Researcher: The target is a pectinesterase inhibitor domain-containing protein from Cuscuta: MKNSLLLSIIFLFTLAANSTPPSSAAARAAPTKDQTDFVATLCNTTTVLYRKLCRESLSPYAAVVDKNTTVLAHVAVVISLKKANAVAAYVENVTTSTALKECSGHLRDALHEMRRSLRQMKRLAGGGGAAERKKKMATRELVSDVQTWMSAAETDQDNCLDGARVNADVQGQVVALKMLTSNALAMVNAFAGKVAGP

The starting minibinder is: MEELKELLGNSENFLEVLKALKEGKDPDAKGLVEIIKNISDESAKKVAKYLKKNKESFSPDAYDFLMVALDVYIEDDE

This is the structural model for those sequences.
């Protein structure tokens, strides 16, 4: 009896391990080489601190990005916000000390700023081209707001790390979140450079 | 699924893409993005609710891909 259950568990584990690369590839829409190369190029810029993470987290969405810098920044903000929600929920569930309660508060503040950033990114997607000076200046202000809020979110995540004393799992989760937030800000900055052009 | 079919107004291409993703197949990425761009924000929100309720029917990668694509191309927020 135990051998039959153990074989079933090993079989399921083997399938999950072996199917991770094929299942992931089979479950995602296949991007073109140009779409993948666009993401890799932006992830290799000098302003991206976590280049491997940038490629690993954004390349699966290369078809959604479709070689559009604005959409790339939007996707990066979405991915960072999904991680931020998960980390905030985790910390809230394991809160056992004043330091972790303060960290949870900082993560909630970061979520607020990241949600504002996402809403602003959606407004930028609806904007017109760069035909007139007034549109260009309004777009620059909207992008500047996103840069400010994402930077503030990263500061809030740093405040959580400074306040969290000794919980290696929380620390690891918040570090992973900060790395995604940093990369999202770098993609927003790449978009801002395009809008600020001559 | 039958409820989504009525709401999507017989968008057979989108239903076929969702079916392929549930079966672990690779749908055309450009076709999927164009379909998402053309559904209404109301329909897209209902599709997102369906995906959340039926998350276990999709691989984690398929679920994440669809939710990110829908979020990027929905024009209205509540």
């Amino acid at each position: 009896m135990k051998n039959s259950l153990l074989l079933s568990i090993i079989f399921l584990f083997t399938l999950a391990a072996n199917s991770t690369p094929p299942s992931s590839a089979a479950a995602r829409a296949a991007p073109t080489k140009d779409q993948t190369d666009f993401v890799a190029t932006l992830c290799n810029t000098t302003t991206v601190l976590y280049r491997k993470l940038c490629r690993e987290s954004l390349s699966p969405y290369a078809a959604v990005v479709d070689k559009n810098t604005t959409v790339l920044a939007h996707v990066a903000v979405v991915i960072s916000l999904k991680k931020a929600n998960a980390v905030a929920a985790y910390v809230e569930n394991v809160t056992t000390s004043t330091a972790l309660k303060e960290c949870s508060g900082h993560l909630r503040d970061a979520l607020h700023e990241m949600r504002r950033s996402l809403r602003q990114m959606k407004r930028l997607a609806g904007g017109g081209g760069a035909a007139e000076r007034k549109k260009k200046m309004a777009t620059r202000e909207l992008v500047s707001d996103v840069q400010t809020w994402m930077s503030a979110a990263e500061t809030d995540q740093d405040n959580c790390l400074d306040g969290a004393r000794v919980n290696a799992d929380v620390q690891g989760q918040v570090v992973a979140l900060k790395m995604l937030t940093s990369n999202a800000l770098a993609m927003v900055n790449a978009f801002a450079g395009k809008v600020a052009g001559p | 699924m039958e409820e989504l079919k009525e709401l999507l107004g017989n968008s057979e291409n989108f239903l076929e893409v969702l079916k392929a993703l549930k079966e672990g197949k690779d749908p055309d990425a450009k076709g999927l993005v164009e379909i998402i761009k053309n559904i209404s924000d109301e329909s897209a929100k209902k599709v997102a609710k369906y995906l959340k309720k039926n998350k276990e029917s999709f691989s984690p990668d398929a679920y994440d891909f669809l939710m990110v694509a829908l979020d990027v191309y929905i024009e209205d927020d509540e």

All structures and binding effects here are computed, not measured.

The first trial gives the binder isoleucine in place of both Asp26 and Ala29, leucine in place of Ala62 and glutamine in place of Asp71. The old residues meet target Ala26, Ala29, Ala27 and, through a salt bridge, Lys122, respectively. What happens?

Modeller: Computed binding goes down, so the starting design stays. No reliable pose emerges, and no single edit can be blamed.

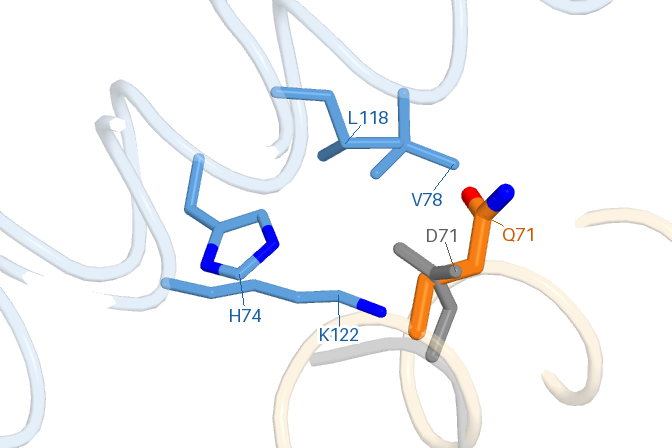
Glutamine in place of Asp71, overlaid on the earlier pose near target Lys122, with the old side chain gray, the new orange and target residues blue. Dashes in these pictures mark polar contacts in a single prediction; the text counts only contacts that most of the models share.

Researcher: What about alanine in place of Pro27, leucine in place of Val72 and phenylalanine in place of Tyr73? The proline grazes target Ala29 and Ala30, the valine contacts target Val64 and His74, and the tyrosine hydrogen-bonds to Val64's backbone.

Modeller: Computed binding is essentially unchanged, and none is kept. Leu72 adds target Val75 and Phe73 moves to target Gly127 and Gly128, but binder Asp64 loses its salt bridge to target Lys82. Gains and losses may cancel.

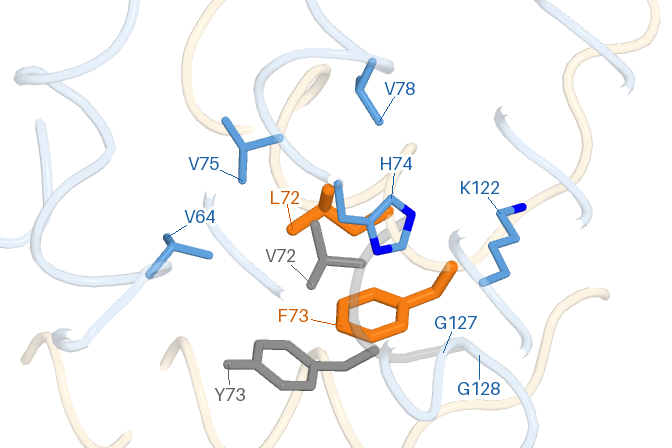
Leucine and phenylalanine in place of Val72 and Tyr73, near target Val64, Val75 and Gly127.

Researcher: And lysine in place of Asp71, the partner of target Lys122?

Modeller: That variant is predicted to bind more weakly and is dropped. Its pose is uncertain, but the reversed charge probably turns attraction into repulsion.

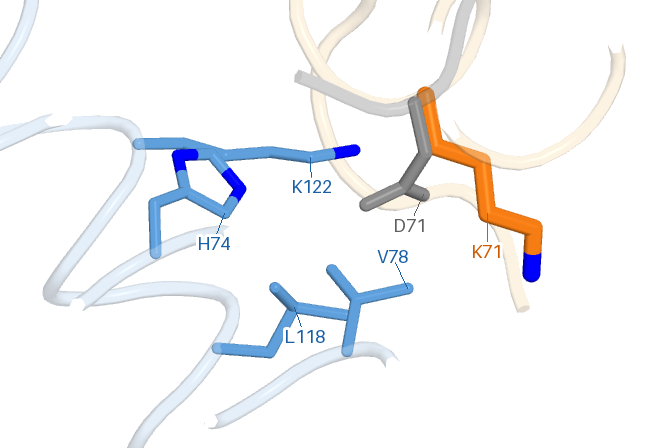
Lysine in place of Asp71, overlaid on the earlier pose near target Lys122.

Researcher: Next is glutamate in place of both Ala20, which has no lasting contact, and that same Asp71.

Modeller: The modelled interface improves, making this the best design so far. Glu20 makes no lasting contact either. Glu71 keeps the salt bridge and now rests against target Val78 and Lys122, so its extra carbon may help, though neither edit is isolated.

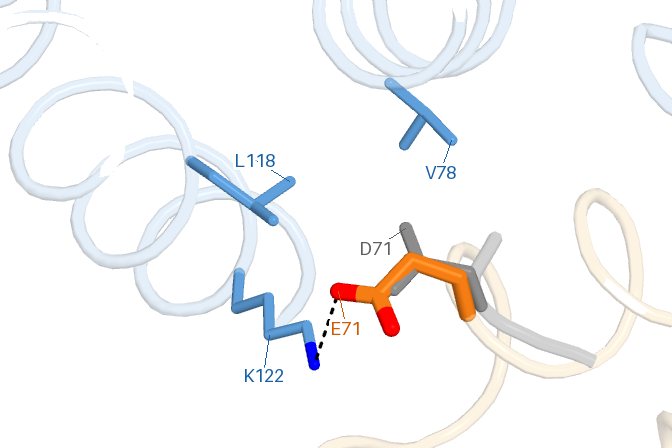
Glutamate in place of Asp71, near target Val78, Leu118 and Lys122.

Researcher: What of aspartate in place of Glu20, tyrosine in place of Pro27 and arginine in place of Val68? The proline now brushes target Arg28, while the valine lies against target Tyr61 and Val75.

Modeller: Computed binding holds level, and the edits are set aside. In a different pose, Tyr27 meets target Arg28 and Ala29. Arg68 keeps Tyr61 and hydrogen-bonds to target Pro60's backbone, perhaps offsetting the loss of Val75.

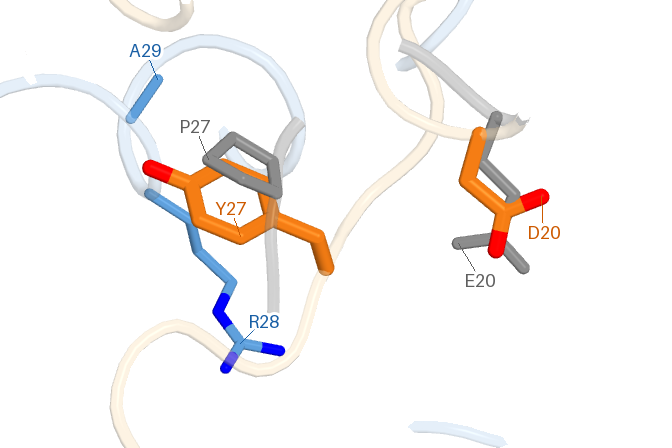
Tyrosine in place of Pro27 and aspartate in place of Glu20, with target Arg28 and Ala29.

Researcher: Now take glutamate in place of Lys19, phenylalanine in place of Ala29 and methionine in place of Glu78. The lysine has no stable partner; the others graze target Ala29 and Arg119, respectively.

Modeller: Computed binding goes up, and all three carry forward. Only Phe29 makes steady contact, with target Arg28 and Ala29, while binder Glu71 and Ile74 gain backbone hydrogen bonds to target Lys122. The ring's larger surface may contribute, but the credit cannot be divided.

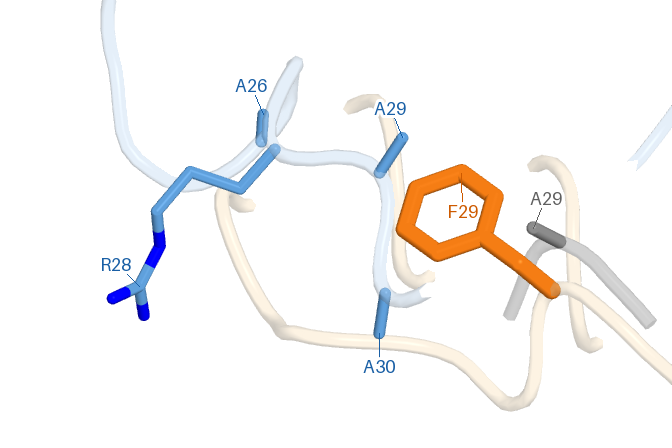
Phenylalanine in place of binder Ala29, beside target Arg28 and Ala29.

Researcher: How about glutamate in place of Asp26, a loop residue now salt-bridged to target Arg28?

Modeller: The modelled interface is about as good as before, so Asp26 stays. Glu26 loses the bridge and only skims target Pro21 and Ala29. Binder Phe29 may compensate, gaining contact with target Pro31 and a backbone hydrogen bond to target Ala29.

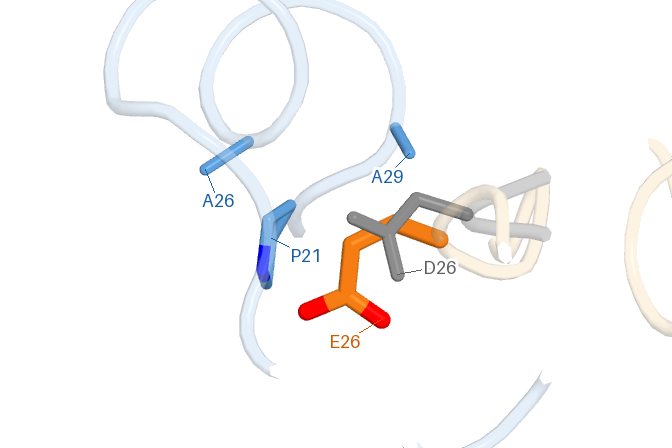
Glutamate in place of Asp26, near target Pro21, Ala26 and Ala29.

Researcher: And asparagine in place of Lys30, which sits in helix 3 without a steady partner?

Modeller: This is predicted to bind more tightly and becomes the best design so far. Asn30 hydrogen-bonds to target Gln35, and the shifted pose brings binder Val72 onto target Val64, although Asp26 loses its salt bridge. The short amide seems well placed to pair with the glutamine.

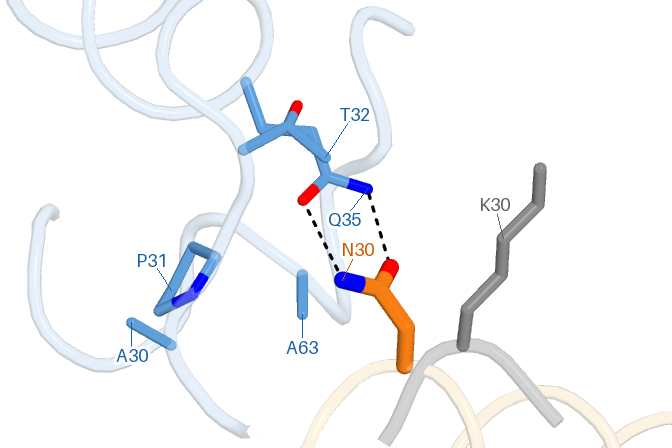
Asparagine in place of Lys30, near target Pro31 and Gln35.

Researcher: What does serine in place of Asn30 do, given that bond to target Gln35?

Modeller: The modelled interface deteriorates, so asparagine remains. Ser30 merely brushes target Ala27, Gln35 and Ala63, and is probably too short to hold the bond.

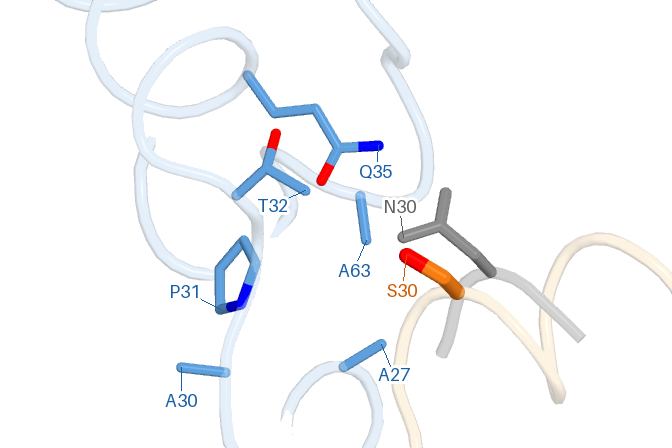
Serine in place of Asn30, near target Ala27, Gln35 and Ala63.

Researcher: Next come isoleucine in place of Leu7, glutamate in place of Asp26, valine in place of Ala62 and phenylalanine in place of Tyr73. Only the tyrosine has steady contact, touching target Val64 and hydrogen-bonding to its backbone.

Modeller: Computed binding goes up, and all four are kept. Phe73 stays against Val64 without the hydrogen bond, the others remain unengaged, and binder Lys37 loses a salt bridge to target Asp66. These contacts do not explain the gain.

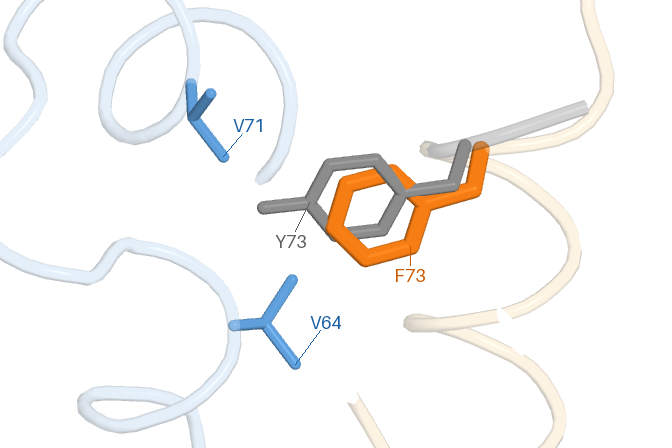
Phenylalanine in place of Tyr73, near target Val64 and Val71.

Researcher: What about glutamate in place of Asn30, proline in place of Glu71 and methionine in place of Ile74? The asparagine bonds to target Gln35, and the others make backbone hydrogen bonds to target Lys122. Glu71 also has its salt bridge and touches target Val78 and Leu118.

Modeller: Computed binding goes down sharply, and the edits are discarded. The hydrogen bonds survive, but Pro71 loses the salt bridge and packing. That loss, plus proline's tendency to disturb helices, is a plausible but unisolated cause.

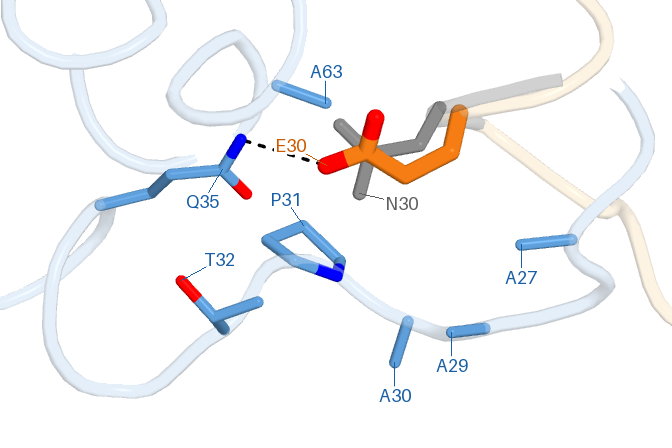
Glutamate in place of Asn30, near target Pro31 and Gln35.

Researcher: And methionine in place of Phe65, which lies against target Tyr61 and Val64 from helix 5?

Modeller: The design is predicted to bind more weakly, so Phe65 stays. Met65 keeps only Val64, which binder Val72 loses as the pose shifts. A flat ring probably suits Tyr61 better than a flexible chain does.

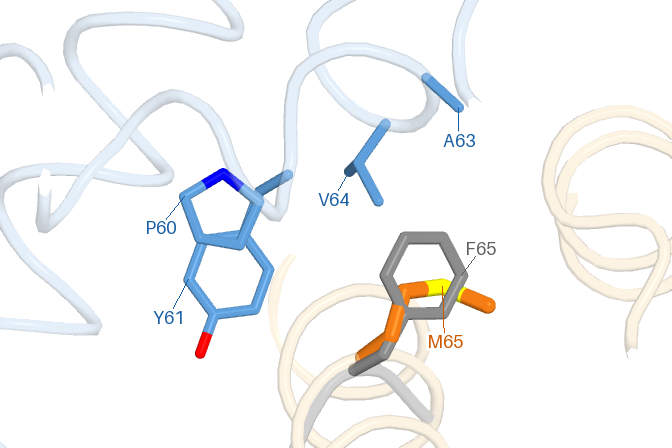
Methionine in place of Phe65, near target Tyr61 and Val64.

Researcher: How does leucine in place of Phe29 fare? That residue's backbone hydrogen-bonds to the backbone of target Ala29.

Modeller: Computed binding hardly moves, and Phe29 is retained. Leu29 trades the bond for contact with target Pro31, suggesting some tolerance for different hydrophobic side chains.

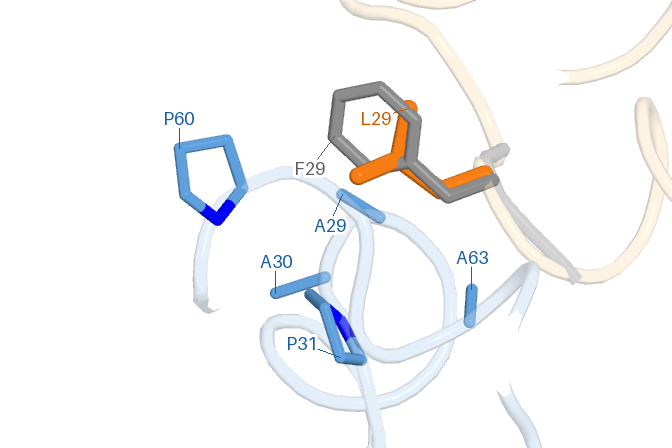
Leucine in place of Phe29, near target Ala29 and Pro31.

Researcher: Consider histidine in place of Asn30, isoleucine in place of Ala69 and glutamate in place of Asp77. The old residues respectively bond to target Gln35, graze target Val64 and rest on target Arg119.

Modeller: The modelled interface deteriorates greatly, and nothing carries forward. Ile69 contacts target Tyr61 and Val64, and Glu77 salt-bridges to Arg119, but His30 loses Gln35 and binder Phe29, Val68 and Val72 lose contacts. Added bulk may displace the binder.

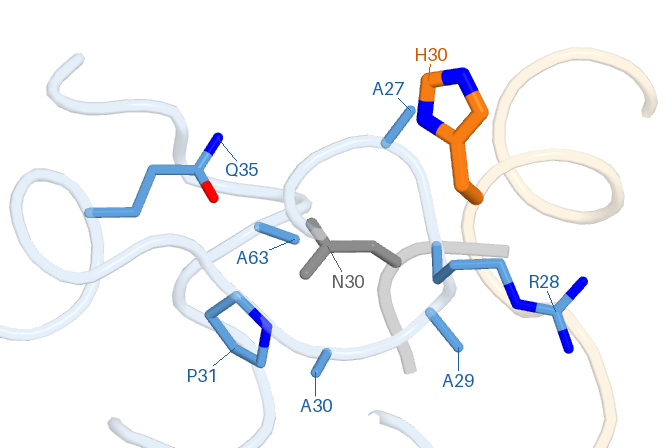
Histidine in place of Asn30, near target Arg28 and Gln35.

Researcher: What of threonine in place of Val33, leucine in place of Ala69 and serine in place of Asp76? The valine contacts target Ala63 and Val64; the others skim target Val64 and Lys122, respectively.

Modeller: This variant is predicted to bind far more weakly and is dropped. Leu69 meets Val64, but Thr33 loses Ala63, and the hydrogen bonds from binder Phe29 and Asn30 disappear. Polarity at 33 or crowding at 69 could be responsible.

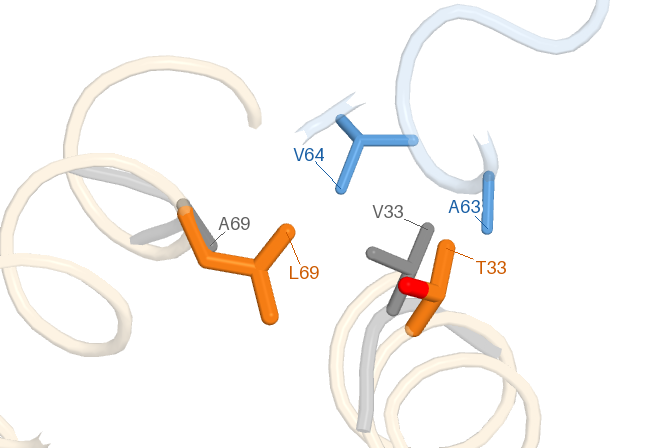
Threonine in place of Val33 and leucine in place of Ala69, near target Ala63 and Val64.

Researcher: And just valine in place of Ala69, with its light touch on target Val64?

Modeller: Computed binding goes down steeply, so alanine stays. Val69 still only grazes Val64, yet the pose shifts, the same hydrogen bonds break and binder Val33 loses target Ala63. This suggests little room at 69, consistent with the isoleucine and leucine variants.

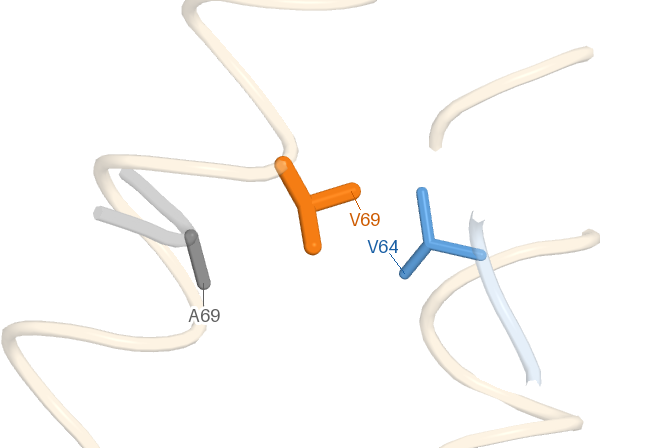
Valine in place of Ala69, beside target Val64.

Researcher: What about leucine in place of Phe29, tyrosine in place of Asn30 and lysine in place of Glu75? The first two old residues hydrogen-bond to target Ala29 and Gln35, and the glutamate brushes target Lys122.

Modeller: The modelled interface deteriorates severely, and none is kept. Leu29 disengages and Lys75 still brushes Lys122. Tyr30 leaves Gln35 to spread over target Ala29, Ala30, Pro31 and Ala63, while binder Val33 loses Ala63. Since leucine alone is tolerated, the bulky tyrosine is a likelier suspect, though Lys75 could contribute.

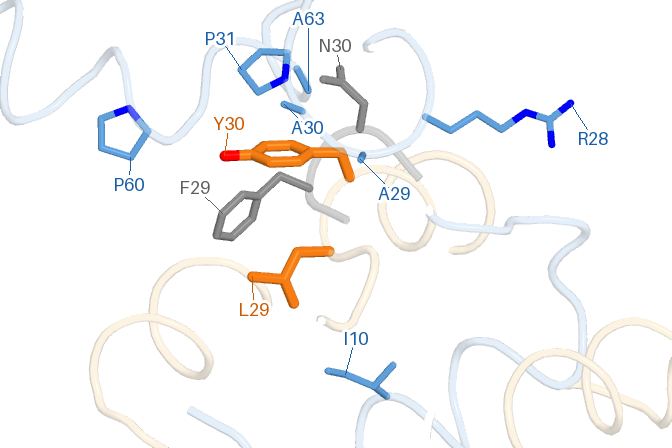
Tyrosine in place of Asn30 and leucine in place of Phe29, near target Ala29, Pro31 and Ala63.

Researcher: Which design is best overall?

Modeller: The one from the tenth trial, predicted to bind far more tightly than the start, with a confidently modelled interface: MEELKEILGNSENFLEVLEELKEGKEPDFNGLVEIIKNISDESAKKVAKYLKKNKESFSPDVYDFLMVALEVFIEDDM

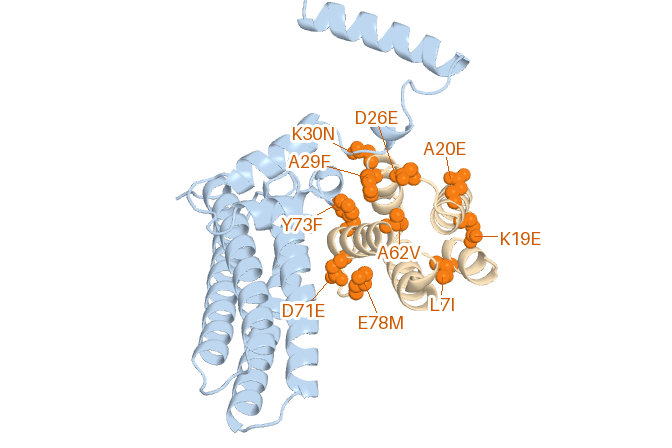
The final complex, with the target pale blue, the binder pale orange and side chains that differ from the start as orange spheres.

Researcher: What does this target want from a binder?

Modeller: The predictions favor a hydrophobic face, with binder Val33, Phe65, Val68, Val72 and Phe73 covering target Tyr61, Ala63, Val64, His74, Val75 and Val78. They prefer a ring at 65 and a small alanine at 69.

Acidic residues flank that face: binder Asp28, Asp64 and Glu71 pair with target Arg28, Lys82 and Lys122, respectively, though only position 71 is varied here. Asparagine at binder position 30 suits target Gln35, while position 29 accepts phenylalanine or leucine.

The predictions argue against a positive charge at 71, methionine at 65, serine at 30 and extra bulk at 69. Proline at 71 and large rings at 30 also look unfavorable, but only on the evidence of combined edits.